Scientist: How does a helical minibinder grip a surface crowded with carboxylates, with hydrophobic side chains scattered among them? That is the problem at this site on general secretion pathway protein GspF, from Pseudomonadota.

The target: MTPRTRDEFLDLVDQLIFEIEEVMMCAQDEGDPEDYEFSELLPVYEQLSGDLKKLHAEVMQGRHVFGEDRDLPFMPLVNKWKQRLPFYNLFATLNAAQKHGF

The starting binder: SERARWLLERFWEFYERAKKLFDAMFRRIYRLEAEARNAKDADERRKLEERIEKLRRRLYKRRQRFYQWMIEMLERIIEAAAADQ

In silico complex, binder last:
Amino acid sequence: MTPRTRDEFLDLVDQLIFEIEEVMMCAQDEGDPEDYEFSELLPVYEQLSGDLKKLHAEVMQGRHVFGEDRDLPFMPLVNKWKQRLPFYNLFATLNAAQKHGF
Amino acid sequence: SERARWLLERFWEFYERAKKLFDAMFRRIYRLEAEARNAKDADERRKLEERIEKLRRRLYKRRQRFYQWMIEMLERIIEAAAADQ
């Protein structure tokens, strides 16, 4: 379901930040072979978390421009890793709302 | 009640993913406890027990954060549903 308001957009941004932080916490155990999938993506998660926090701040301050069929700045990174990101659909939903605007 | 439906969908989607992560962390702790019981010497056992303790602290912290998130989301869902009255 695509966010239809600025508040719903921010809800989804908050959810993505929360979920990325949960996955990063799971990847912190260097000695567990079952964490290799998570640990390989740790730099990607760190970058996306930072980008999402910046986006959140810019929207809250009224400095973010929605619409004009423009992708969010971090979408090239998201698409590069789309087969490995467990919540790619959330990013795609967020970007669809960004391109459409409010 | 479109707002309530939006929030409920966010709640269930995240709840299901979070449960899988917690289950994985519980299974990891269980395996390490078994390894510690079968450790070859006291140094290996001590290192495994330290690692288990770190994971338990992380798990409890993440669980508390998740419970707080659940409470806040349910309150927002209830408020959105009441606002449709």

Colleague: Two binder helices face the site. All structures and binding changes here are computed predictions, not laboratory measurements. Each round mutates the best design so far, the parent.

Scientist: What happens with R3E and L21K, in the first helix?

Colleague: A large predicted loss. In the parent, Arg3 pairs with target Asp11 and Leu21 rests on target Cys26. The mutant cannot be placed reliably, so repulsion from Glu3 and a lost hydrophobic contact are only plausible explanations.

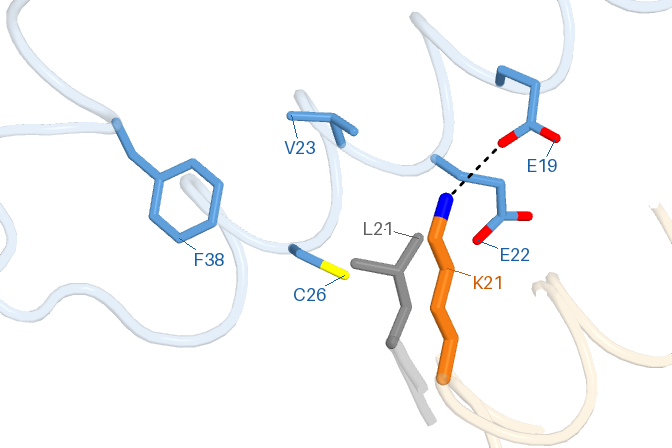
L21K near target Glu19, Glu22, Val23, Cys26 and Phe38, with the old side chain gray, the new orange and target residues blue. Here and below, any dashes link polar atoms that lie close in one sampled model; the discussion ignores those that don't recur across predictions.

Scientist: And E13R with L32V, on the same helix?

Colleague: That scores below the parent. Neither original residue touches the target consistently, and the mutant's placement is uncertain, so contacts offer no explanation.

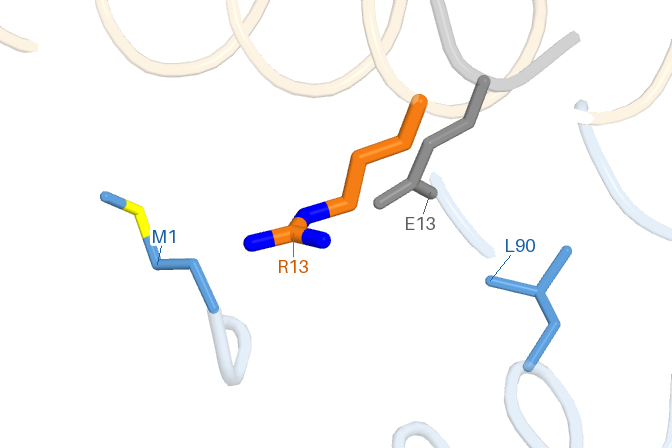
E13R with target Met1 and Leu90.

Scientist: What about W69R, in the second helix?

Colleague: A predicted gain, and it is kept. Trp69 lies against target Phe18; Arg69 preserves that contact and adds packing and a hydrogen bond to target Gln15. Arginine's long stem and polar tip probably suit this mixed patch. Elsewhere, binder Arg58 gains a salt bridge to target Asp29, while Arg65 loses one to target Glu21.

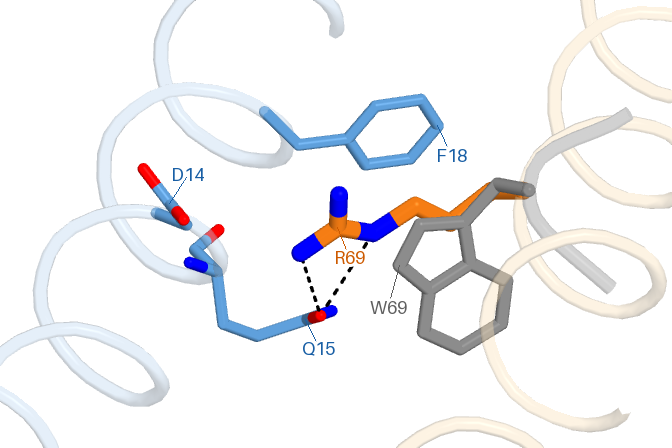
W69R with target Asp14, Gln15 and Phe18.

Scientist: How do A18V and K47R fare, one in each helix?

Colleague: They score above the parent and carry forward. Neither position has a lasting target contact before or after, leaving the gain unexplained.

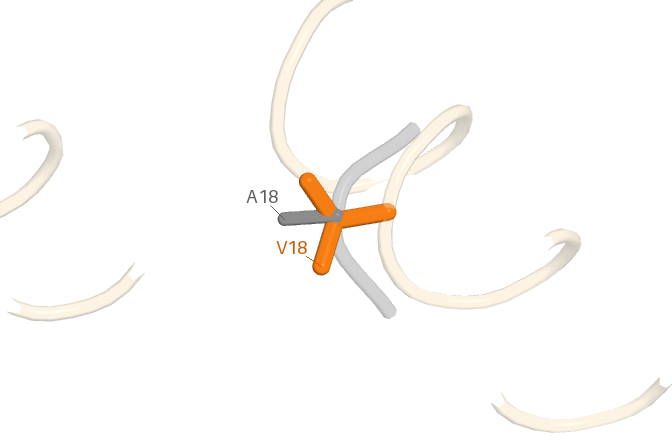
A18V, with no target residue close enough to draw.

Scientist: And W6F with R10L, early in the first helix?

Colleague: Predicted affinity is higher, so both stay. Phe6 gives up tryptophan's hydrogen bond to target Asp11 but still covers target Met1, Thr2, Pro3 and Glu8. Where Arg10 only grazes the target, Leu10 settles against its Leu12 and Gln15. Binder Arg3 also gains a salt bridge to target Asp7, and binder Leu7 meets target Asp11. The helix may seat better, though neither mutation can take sole credit.

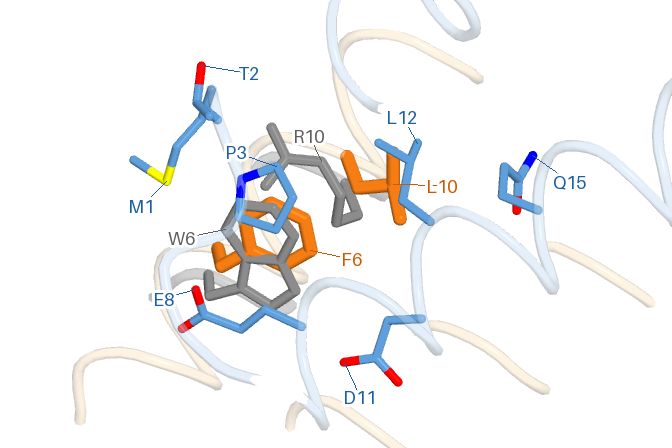
W6F and R10L with target Met1, Pro3, Glu8, Leu12 and Gln15.

Scientist: What does F14W do, a turn further along?

Colleague: It is predicted to weaken binding. Either ring contacts target Gln15, Phe18 and Glu19. Binder Arg69 and Arg76 gain salt bridges to target Asp14, but binder Arg62 loses its packing against target Glu22. Perhaps the larger ring disturbs the neighboring fit.

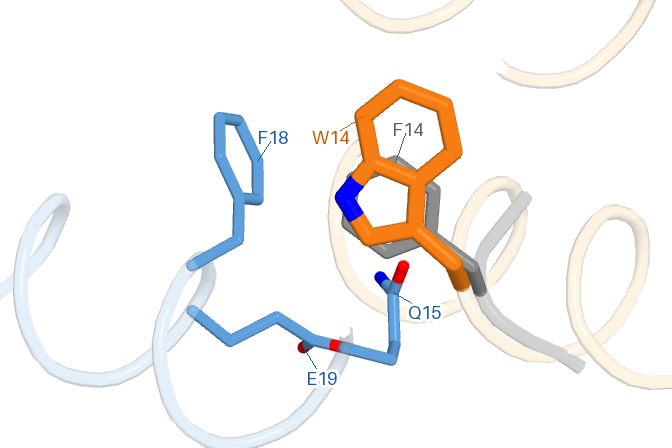
F14W with target Gln15, Phe18 and Glu19.

Scientist: Suppose F6L comes with R69V and M73Q in the second helix?

Colleague: The design scores far below the parent and sits differently on the target. Leu6 retains only target Met1, and Val69 loses target Gln15 and Phe18. Gln73 keeps methionine's contact with Gln15 and adds hydrogen bonds to it and to the backbone of target Asp11. These apparently cannot compensate for what the smaller side chains surrender.

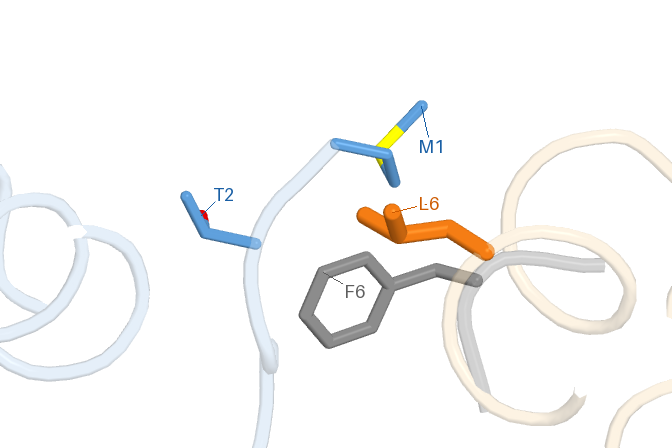
F6L with target Met1 and Thr2, the old binder overlaid on the new pose.

Scientist: What about L7F and L55K, one per helix?

Colleague: Predicted affinity is much lower. Phe7 touches target Asp11 as leucine does, and Lys55 turns an idle position into salt bridges with target Asp32 and Asp35. However, binder Arg3 loses target Asp7, and binder Leu10 loses target Leu12. New charge pairs seem a poor trade for the first helix's seating.

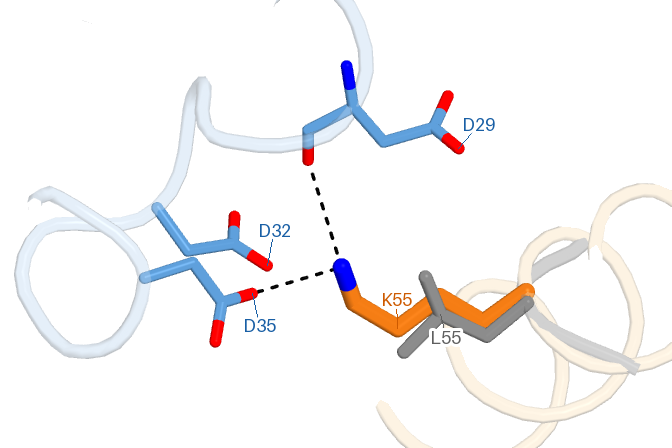
L55K with target Asp29, Asp32 and Asp35, the old binder overlaid on the new pose.

Scientist: And R3Q with R17L, in the first helix?

Colleague: A large predicted loss, with a shifted pose. Gln3 merely brushes target Glu8, giving up salt bridges to target Asp7 and Asp11. Leu17 lies against target Glu19, Pro86 and Phe87 but cannot pair with Glu19's charge as arginine does. Either missing positive charge could matter.

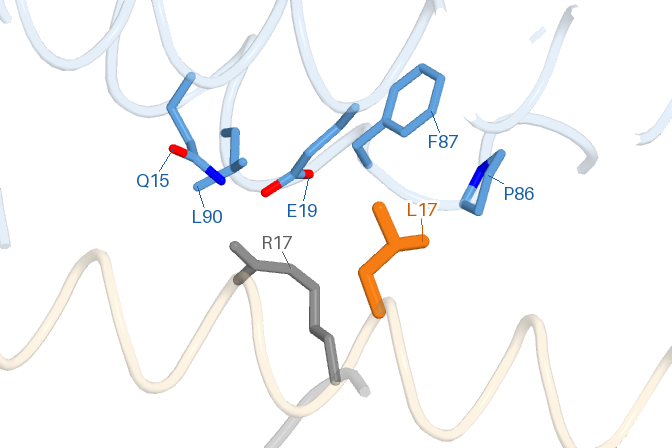
R17L with target Gln15, Glu19, Pro86, Phe87 and Leu90.

Scientist: How about R5F with the second helix's R62H?

Colleague: The pair scores below the parent. Position 5 goes from no stable contact to skimming target Met1. His62 touches target Met25 and Cys26, but offers target Glu22 a hydrogen bond in place of arginine's salt bridge, probably a poorer match for a carboxylate.

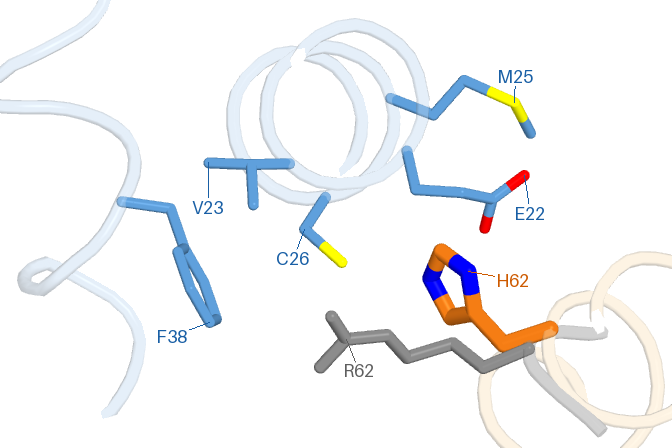
R62H with target Glu22, Met25 and Cys26.

Scientist: What comes of E13D, plus K54R and K61R in the second helix?

Colleague: Together they are predicted to strengthen binding, and become the parent. All three positions previously make only glancing contact. Now Asp13 meets target Met1, while Arg54 and Arg61 form salt bridges with target Asp32 and Asp29, respectively. Charge is unchanged, so geometry, perhaps arginine's reach and broad tip, is the likelier cause.

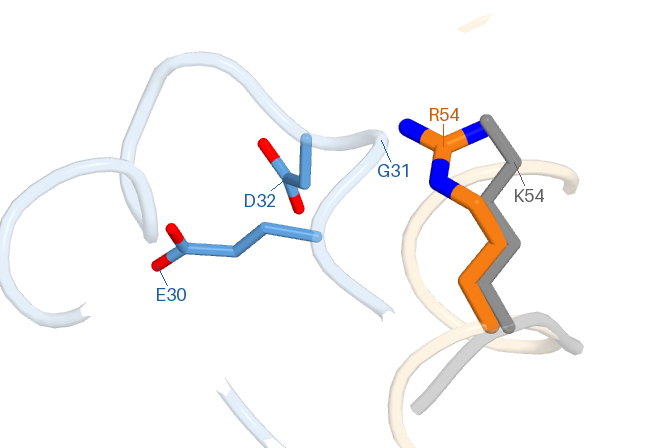
K54R with target Glu30, Gly31 and Asp32.

Scientist: And F6W, L7M and R62M together?

Colleague: They score far below the parent. Trp6 covers much the same patch as phenylalanine and hydrogen-bonds to target Asp11, but Met7 nearly loses that residue. Met62 keeps target Cys26 while forfeiting the salt bridge to target Glu22, and binder Leu10 leaves target Leu12. The damage could come from either helix.

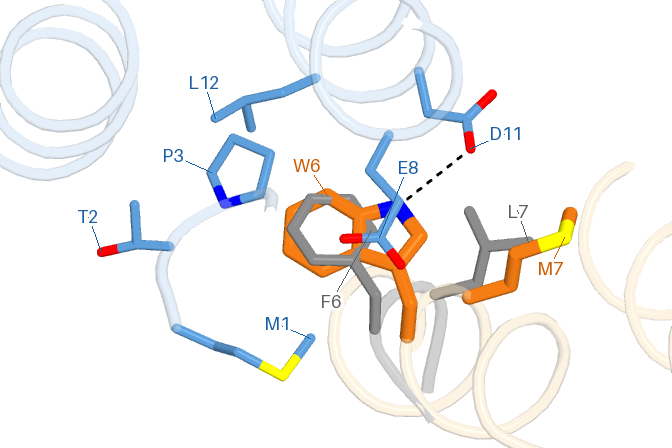
F6W and L7M with target Met1, Pro3, Glu8, Asp11 and Leu12.

Scientist: What about F66Y alone, in the second helix?

Colleague: A predicted loss. Both rings lie against target Phe18 and Glu22, but binder Arg17 loses its packing on target Phe87, as does binder Arg62 on Glu22. The added hydroxyl may nudge the interface out of fit.

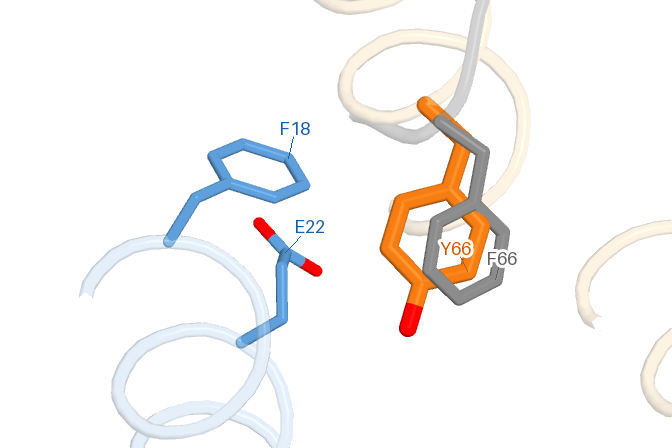
F66Y with target Phe18 and Glu22.

Scientist: And E2A, at the binder's amino end?

Colleague: Predicted affinity is essentially unchanged, so the parent stays. Glu2 touches target Arg4 but sits near the like charge of target Glu8, which Ala2 hardly reaches. Losing a contact and relieving repulsion may cancel.

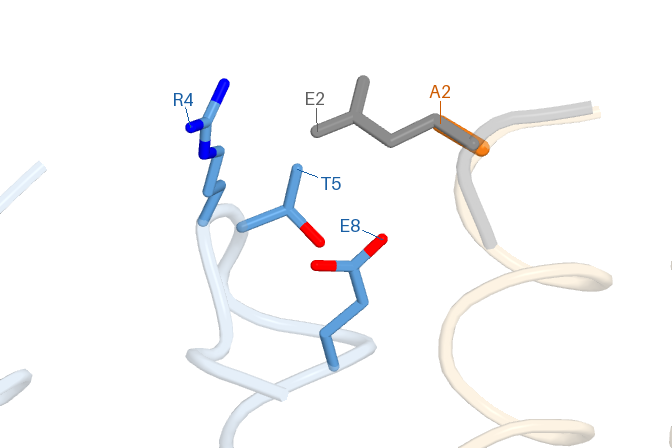
E2A with target Arg4, Thr5 and Glu8.

Scientist: What if E2A comes with R28K, later in that helix?

Colleague: It scores about level with the parent and is not kept. Ala2 behaves as before, and Lys28 preserves the salt bridge to target Asp35, suggesting that either cation serves.

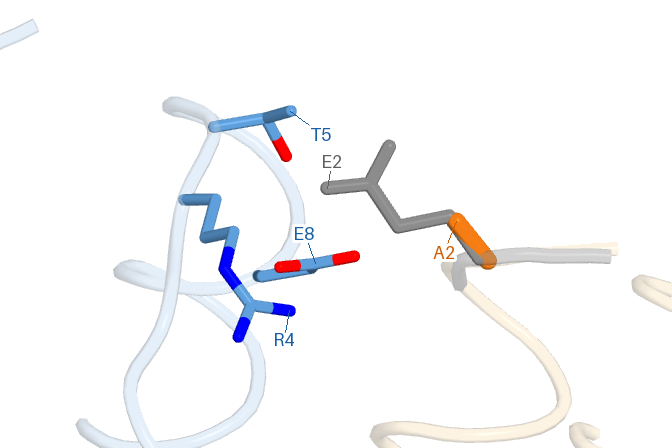
E2A, here paired with R28K, near target Arg4, Thr5 and Glu8.

Scientist: And E2A with Y67E, in the second helix?

Colleague: Again no appreciable predicted change, and the parent stands. Ala2 gives up target Arg4, and position 67 makes no sustained target contact with either side chain, which may explain its tolerance.

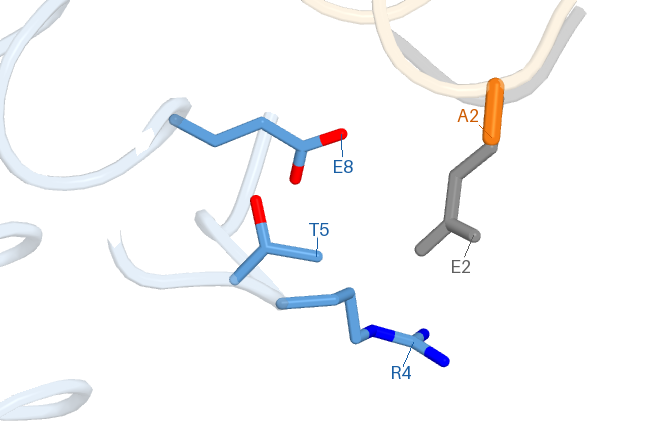
E2A, here paired with Y67E, near target Arg4, Thr5 and Glu8.

Scientist: Which design comes out best overall?

Colleague: The one carrying W6F, R10L, E13D, A18V, K47R, K54R, K61R and W69R. It scores far above the start, with a confidently predicted interface.

Its sequence: SERARFLLELFWDFYERVKKLFDAMFRRIYRLEAEARNAKDADERRRLEERIERLRRRLYRRRQRFYQRMIEMLERIIEAAAADQ

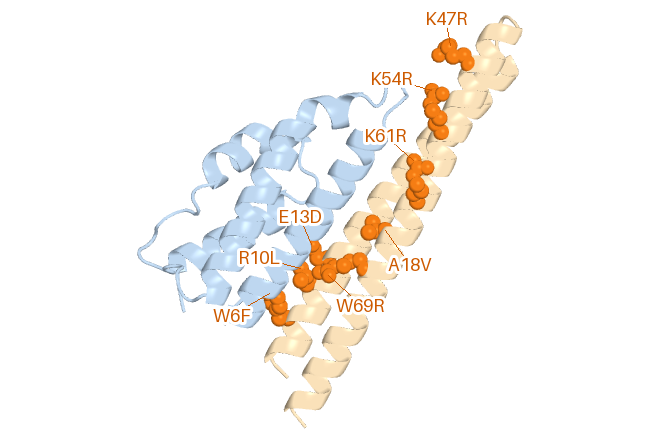
The final complex, with the target pale blue, the binder pale orange and side chains that differ from the start as orange spheres.

Scientist: So what does this target want from a binder?

Colleague: The predictions favor closely fitted hydrophobic side chains surrounded by positive charges. Binder Phe6 and Leu10 cover the target's amino end and Leu12, while binder Phe14 and Phe66 meet target Phe18. Beside that ring, binder position 69 favors arginine over tryptophan, with a hydrogen bond to target Gln15.

Binder arginines follow the target's acids: Arg3 at Asp7 and Asp11, Arg17 at Glu19, Arg62 at Glu22, Arg61 at Asp29 and Arg54 at Asp32. Support for these, and for Phe6 and Leu10, comes from combined mutations, so individual contributions remain uncertain. Binder positions 2 and 67 look tolerant, and 28 accepts lysine.

The predictions argue against enlarging the binder's rings at 14 or 66, shrinking 6 and 69 together, removing positive charge at 3, 17 or 62, and adding salt bridges at the expense of existing packing.